Biochemist: The target is YcgF, a blue light- and temperature-regulated antirepressor from Gammaproteobacteria: MFLVRLVYASRVSDSLSTDDVAQILEHSRSNNRSHDISGLLCFNHEYFLQCLEGSRARVNALYQRILSDTRHQDILLLSYGEITERNFGRWSMGYIPASSIIRETTMRFSGKSEFNPYEMTGDSAHALLVELARNTPTLE

The starting design is an 85-residue minibinder: SEREARRKLRFYLILFRLYLKEAQKAGSNLKPMVKKAKKQLEKLLKAFDEYAKETEDEKAVKKAKDLADELIKIYAELVKKEAAQ

In silico complex, binder last:
Amino acid sequence: MFLVRLVYASRVSDSLSTDDVAQILEHSRSNNRSHDISGLLCFNHEYFLQCLEGSRARVNALYQRILSDTRHQDILLLSYGEITERNFGRWSMGYIPASSIIRETTMRFSGKSEFNPYEMTGDSAHALLVELARNTPTLE
Amino acid sequence: SEREARRKLRFYLILFRLYLKEAQKAGSNLKPMVKKAKKQLEKLLKAFDEYAKETEDEKAVKKAKDLADELIKIYAELVKKEAAQ
Repeated sequence: MFLVRLVYASRVSDSLSTDDVAQILEHSRSNNRSHDISGLLCFNHEYFLQCLEGSRARVNALYQRILSDTRHQDILLLSYGEITERNFGRWSMGYIPASSIIRETTMRFSGKSEFNPYEMTGDSAHALLVELARNTPTLE
Repeated sequence: SEREARRKLRFYLILFRLYLKEAQKAGSNLKPMVKKAKKQLEKLLKAFDEYAKETEDEKAVKKAKDLADELIKIYAELVKKEAAQ
């Protein structure tokens, strides 16, 4: 059984209600727990940046549902690959508000001080998420 | 701008809801979770004030206030529970 990591970004649509966004987050947590998917979601009022870890089949199936979910806009796959071990295995889904990211941390992984996952490589976006999991309190 | 203020208010409503949900599950961790939820409530109230200043859409302001009031009731119950421990 192959362990994989998937990193993607999406935009938070203006048309989404507060309930819509809350449902996206809540369904992600519940679904991940029941399918042995772990990960971290960093988000603010403009962006989602998410890493998913789990079996190839289950991560691929989850990503297909994300792609068909009209509540996600401009989905951009940043990285996908086989991994040897989980980075976020202690969480079904950890949540980090991007407002907690200090400028110095962003500059370590991006060419700019402003958090914008669309301007990051997949490796840099993943490294940012690993750093945040280490040093920032998460919701779980 | 009104758009930016609306998106930030949406963000802090969601974040407060998430902290409250975790605090409801906390058990022995209730006190630190209530402290974290209080910090998020303060940010929500600030975001609400900013949105109310930026918009003429009174229905949207009332809808956001009603949702915030529902969450504040949950927060108040958690504070009572913490005080009883």

Where do they meet?

Structural biologist: The binder's first helix lies against a target helix running from T18 to E26, strand residues including F43 and Y95, and nearby loops. Every structure and binding effect here is computed rather than measured.

Biochemist: Does R7Q+K21R strengthen or weaken the complex?

Structural biologist: It is predicted to strengthen it. Both mutations sit in helix 1. Q7 gives up arginine's salt bridge to target D14 but hydrogen-bonds to target H45. Lysine 21 only grazes target E26, whereas arginine bridges to both target D19 and E26. The binder also shifts, so neither mutation gets sole credit. Both carry forward.

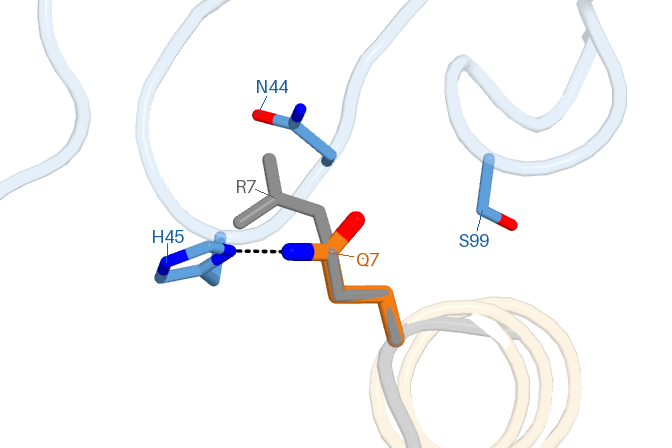
R7Q near target H45 and S99, with the old side chain (gray) overlaid on the new pose, the new one orange and target residues blue. Here and below, any dashes link polar atoms that lie close in one sampled model; the text goes by what most predictions agree on, which may be fewer bonds.

Biochemist: Tell me whether E4R+I14A affects binding.

Structural biologist: It seems to: predicted binding weakens greatly, and the binder has no reliable placement. Binder E4 hardly reaches the target, but I14 nestles against target T18, V21, A22 and F43. Alanine probably leaves that largely nonpolar patch unfilled.

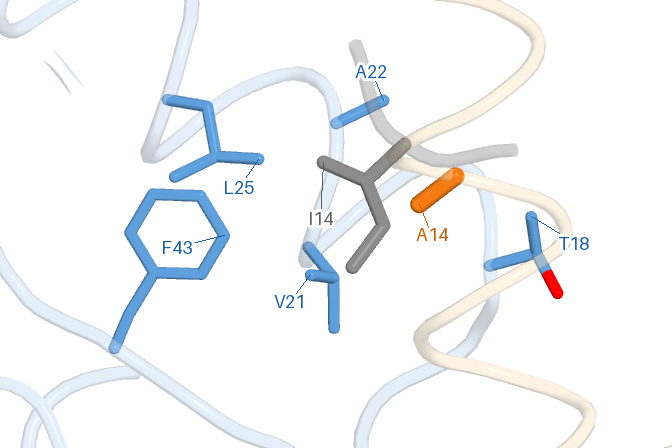
I14A beside target T18, V21, A22 and F43.

Biochemist: What is the impact of I14A+R21S on binding strength?

Structural biologist: Predicted strength decreases sharply, again without a dependable pose. Serine cannot keep arginine's salt bridges to target D19 and E26. Two trials now implicate I14A, though neither tests it alone.

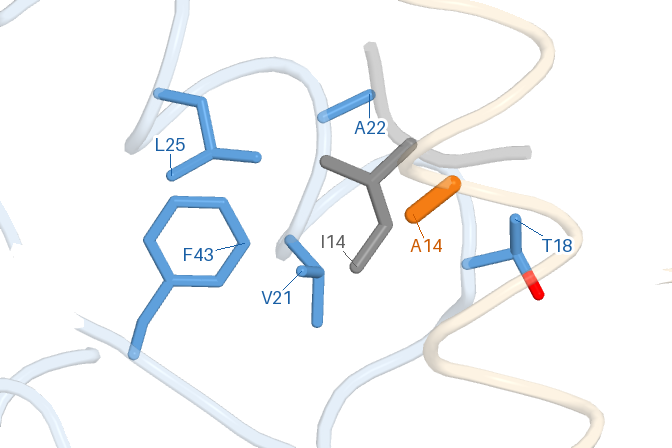
I14A with target V21, L25 and F43.

Biochemist: Any binding penalty from L13S+L18R?

Structural biologist: Yes, a large predicted penalty, with placement uncertain. Binder L13 only brushes target T18, while L18 rests against target L25, E26 and Y95. Putting a charge into that packed position is the likelier problem.

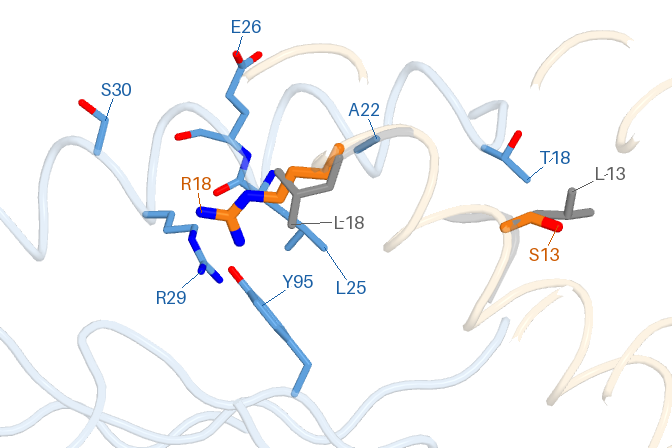
L13S+L18R overlaid on the earlier pose, near target T18, L25, E26 and Y95.

Biochemist: Does Q7F+E22Y strengthen or weaken the complex?

Structural biologist: It weakens the modelled complex severely, and no clear arrangement emerges. Phenylalanine cannot reproduce glutamine's hydrogen bond to target H45, and tyrosine lacks the charge that pairs glutamate with target R29. Either loss, or the rings' bulk, could be responsible.

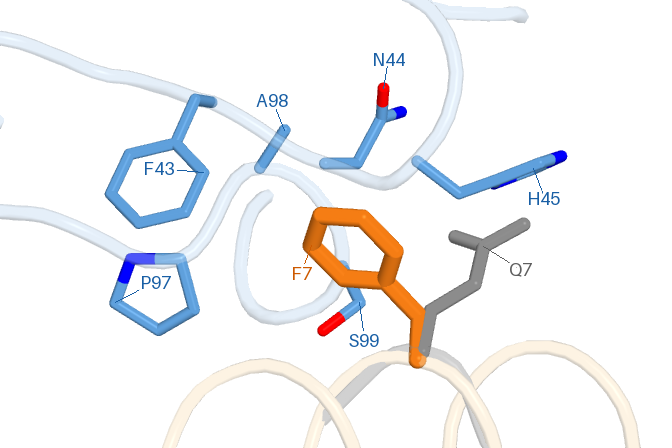
Q7F overlaid on the earlier pose, near target H45, P97 and S99.

Biochemist: Tell me whether R21K+L67E affects binding.

Structural biologist: It seems to: predicted binding improves. The restored lysine keeps the salt bridge to target D19 and lies against target A22 and E26. On helix 3, leucine 67 has no consistent contact, whereas glutamate hydrogen-bonds to target T18. Giving that threonine a polar partner may help, but the two effects aren't separated. This becomes the best design so far.

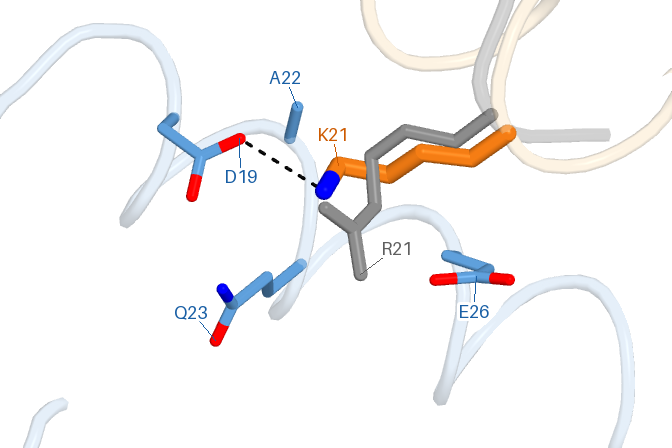
R21K among target D19, A22, Q23 and E26.

Biochemist: Identify the impact of Q7R+R17I on binding strength.

Structural biologist: Computed strength decreases greatly. Arginine 7 still hydrogen-bonds to target H45 and rests against it. Isoleucine 17 still touches target T18 and A22, but loses arginine's hydrogen bond to that threonine and salt bridge to target D19. Those polar losses seem the likelier cause.

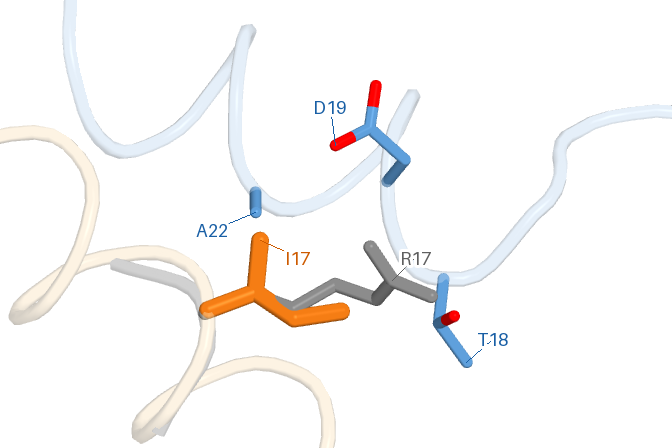
R17I facing target T18, D19 and A22.

Biochemist: Any binding penalty from I14L+L18V?

Structural biologist: Yes, a heavy one is predicted, with no trustworthy pose. The original residues cover neighbouring patches around target V21 and L25. Both replacements stay hydrophobic, but leucine moves the branch point and valine shortens the reach, suggesting that shape matters here.

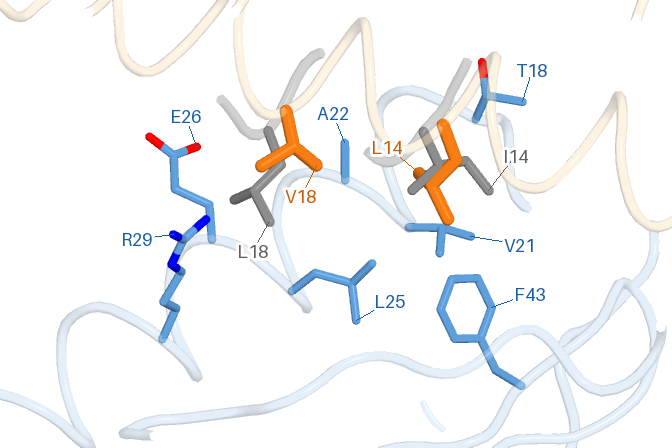
I14L+L18V beside target V21, A22, L25 and F43.

Biochemist: Does Q7L+K36H strengthen or weaken the complex?

Structural biologist: It is expected to weaken it. Leucine touches target D14 and H45 but loses glutamine's hydrogen bond. On helix 2, histidine drops lysine's salt bridge to target E140. The binder shifts, gaining contacts around target D14 while its I14 leaves target T18 and F43, apparently a poor exchange.

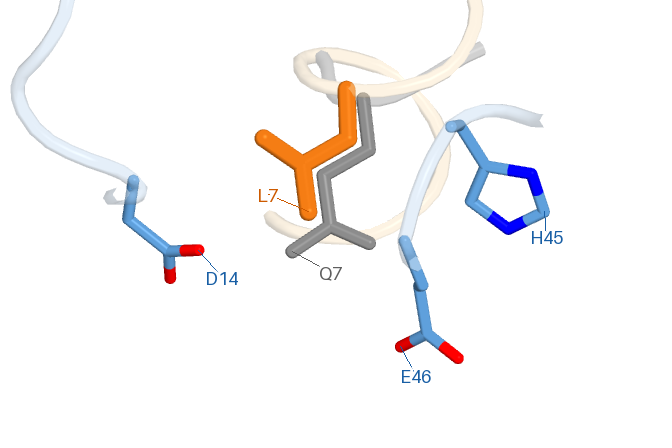
Q7L near target D14, H45 and E46, with the old binder overlaid on the new pose.

Biochemist: Tell me whether Y12L+K21E affects binding.

Structural biologist: It seems to: modelled binding is far weaker, and placement becomes uncertain. Binder Y12 has no regular target partner. K21E, however, replaces a salt-bridging positive charge with a negative one beside target D19 and E26, so repulsion is plausible.

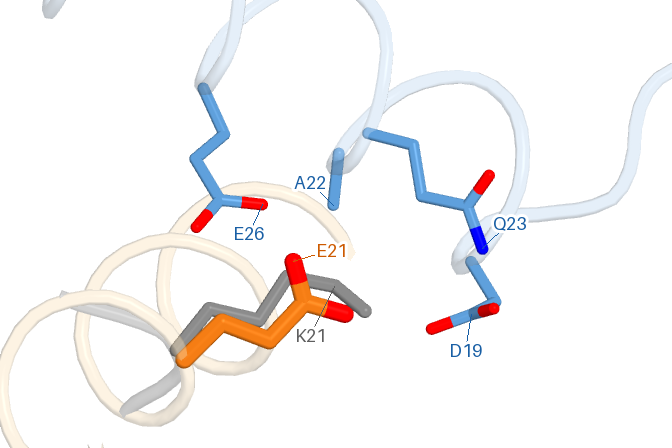
K21E overlaid on the earlier pose, near target D19 and E26.

Biochemist: What impact does E22H+K25H have on binding strength?

Structural biologist: Predicted strength falls steeply, leaving the pose unresolved. Binder E22 pairs with target R29, and binder K25 with target E26. Histidine, mostly uncharged at neutral pH, probably sustains neither salt bridge.

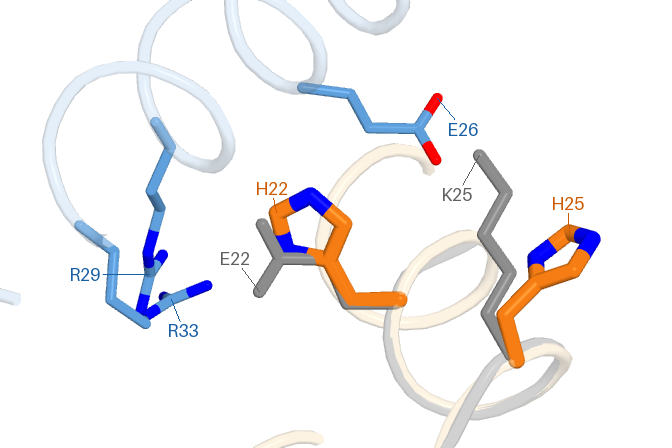
E22H+K25H overlaid on the earlier pose, near target E26, R29 and R33.

Biochemist: Any binding penalty from R3K+E22Q?

Structural biologist: None; it's a predicted bonus. Position 3 goes from glancing contacts to no steady ones. Glutamine 22 trades the salt bridge with target R29 for hydrogen bonds to both target E26 and R29. A neutral amide may suit those opposite charges because it both donates and accepts hydrogen bonds, although R3K could contribute. The pair joins the best design so far.

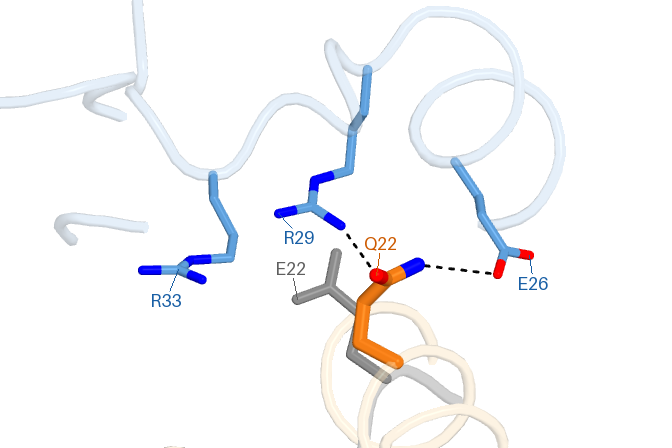
E22Q facing target E26, R29 and R33.

Biochemist: Does R17Y+L18Y strengthen or weaken the complex?

Structural biologist: It greatly weakens the predicted complex, which has no convincing pose. Tyrosine 17 cannot replace arginine's salt bridge to target D19, and tyrosine 18 may be too bulky where leucine meets target L25 and E26.

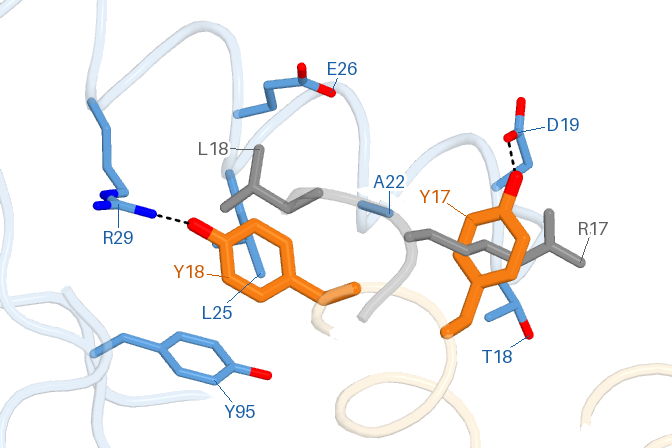
R17Y+L18Y near target T18, D19, L25 and E26.

Biochemist: Tell me whether L15Y+K21H affects binding.

Structural biologist: It seems to: computed binding weakens a great deal. Position 15 swaps target Y95 and T138 for F43 and L139, while binder F11 loses target Y95 and I96, perhaps crowded by the new ring. Histidine 21 only skims the target helix, losing the salt bridge to its D19. Either change could matter.

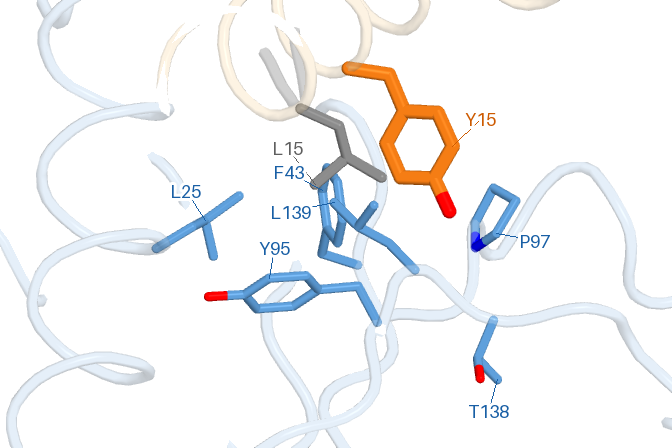
L15Y among target F43, Y95, T138 and L139.

Biochemist: Identify the impact of L18K+Y19K on binding strength.

Structural biologist: Expected strength decreases sharply, with no reliable placement. Lysine 18 puts a charge where leucine meets target L25, echoing the L18R trial. Y19K also removes a tyrosine that hydrogen-bonds to the backbone of target L139 and E140, so both may hurt.

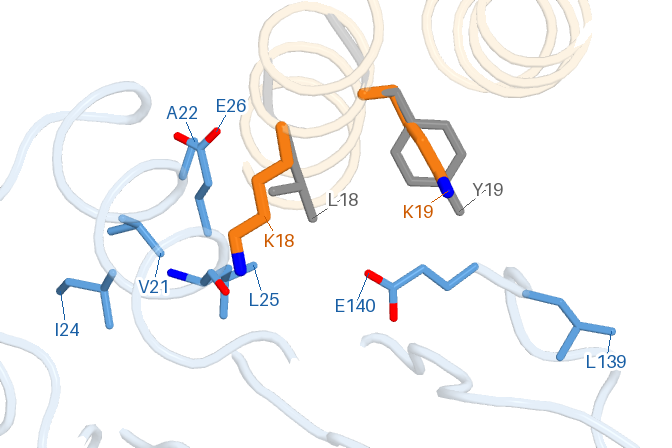
L18K+Y19K overlaid on the earlier pose, near target L25, L139 and E140.

Biochemist: Any binding penalty from R17I+Q22E?

Structural biologist: Yes, a large one in the prediction. Isoleucine again loses the polar links to target T18 and D19. Glutamate regains the salt bridge to target R29 but forfeits the hydrogen bond to target E26. Extra packing around target L139 apparently cannot compensate.

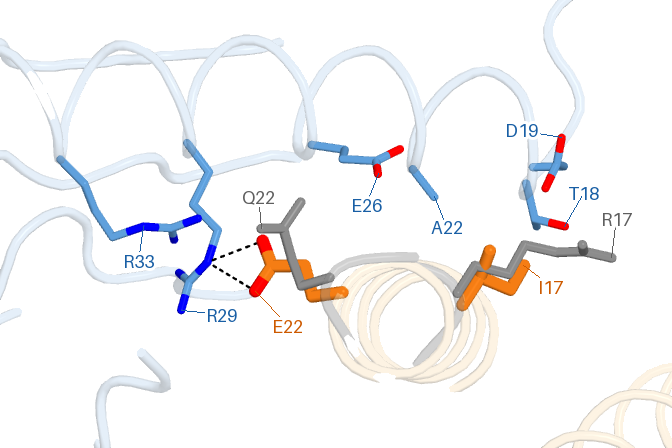
R17I+Q22E beside target T18, D19, E26 and R29.

Biochemist: Does E4N+R17L strengthen or weaken the complex?

Structural biologist: It is predicted to weaken it greatly, leaving the pose in doubt. Binder E4 only grazes target S99, so suspicion falls on leucine 17, whose side chain cannot form arginine's polar links to target T18 and D19.

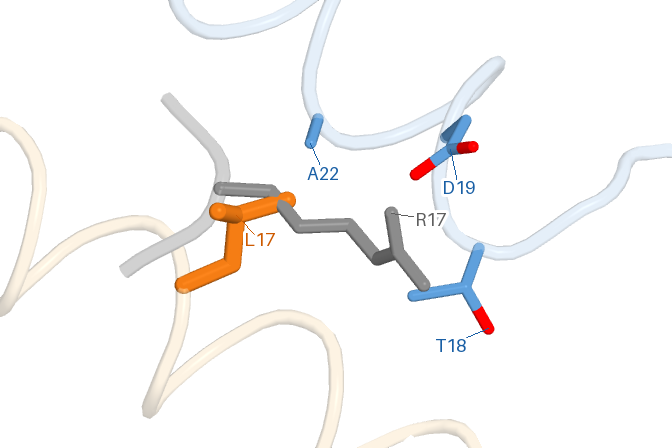
R17L near target T18, D19 and A22.

Biochemist: Which design is best overall?

Structural biologist: The one carrying R3K+R7Q+E22Q+L67E, with position 21 back at lysine. It has a confidently modelled interface and far better predicted binding than the start: SEKEARQKLRFYLILFRLYLKQAQKAGSNLKPMVKKAKKQLEKLLKAFDEYAKETEDEKAVKKAKDEADELIKIYAELVKKEAAQ

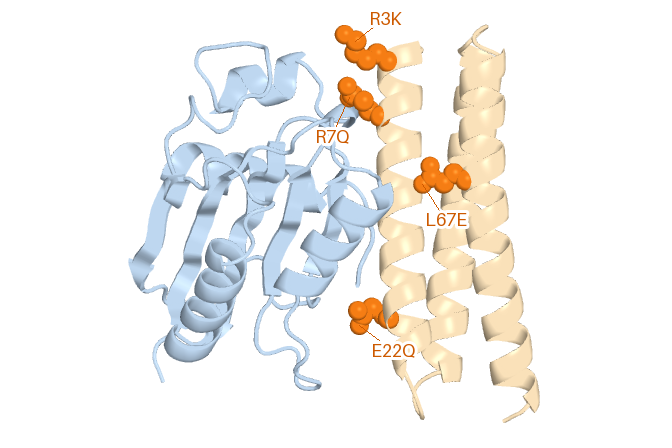
The final complex, with the target pale blue, the binder pale orange and side chains differing from the start as orange spheres.

Biochemist: What does this target want from a binder?

Structural biologist: The predictions favor a helix with a closely fitted hydrophobic face: F11 against target F43 and Y95 through P97, I14 against target V21 and A22, L15 against target Y95, and L18 against target L25. Around it, they favor positive R17 and K21 at target D19, and K25 at target E26. Hydrogen-bonding side chains complete the rim: Q7 at target H45, Y19 at the target's C-terminal backbone, Q22 between target E26 and R29, and E67 at target T18.

Because the mutations come in pairs, single-position advice is inferred. Still, the predictions argue against reshaping I14 or L18, charging position 18, enlarging L15, replacing R17 with an uncharged residue, making position 7 hydrophobic, or taking the positive charge from position 21.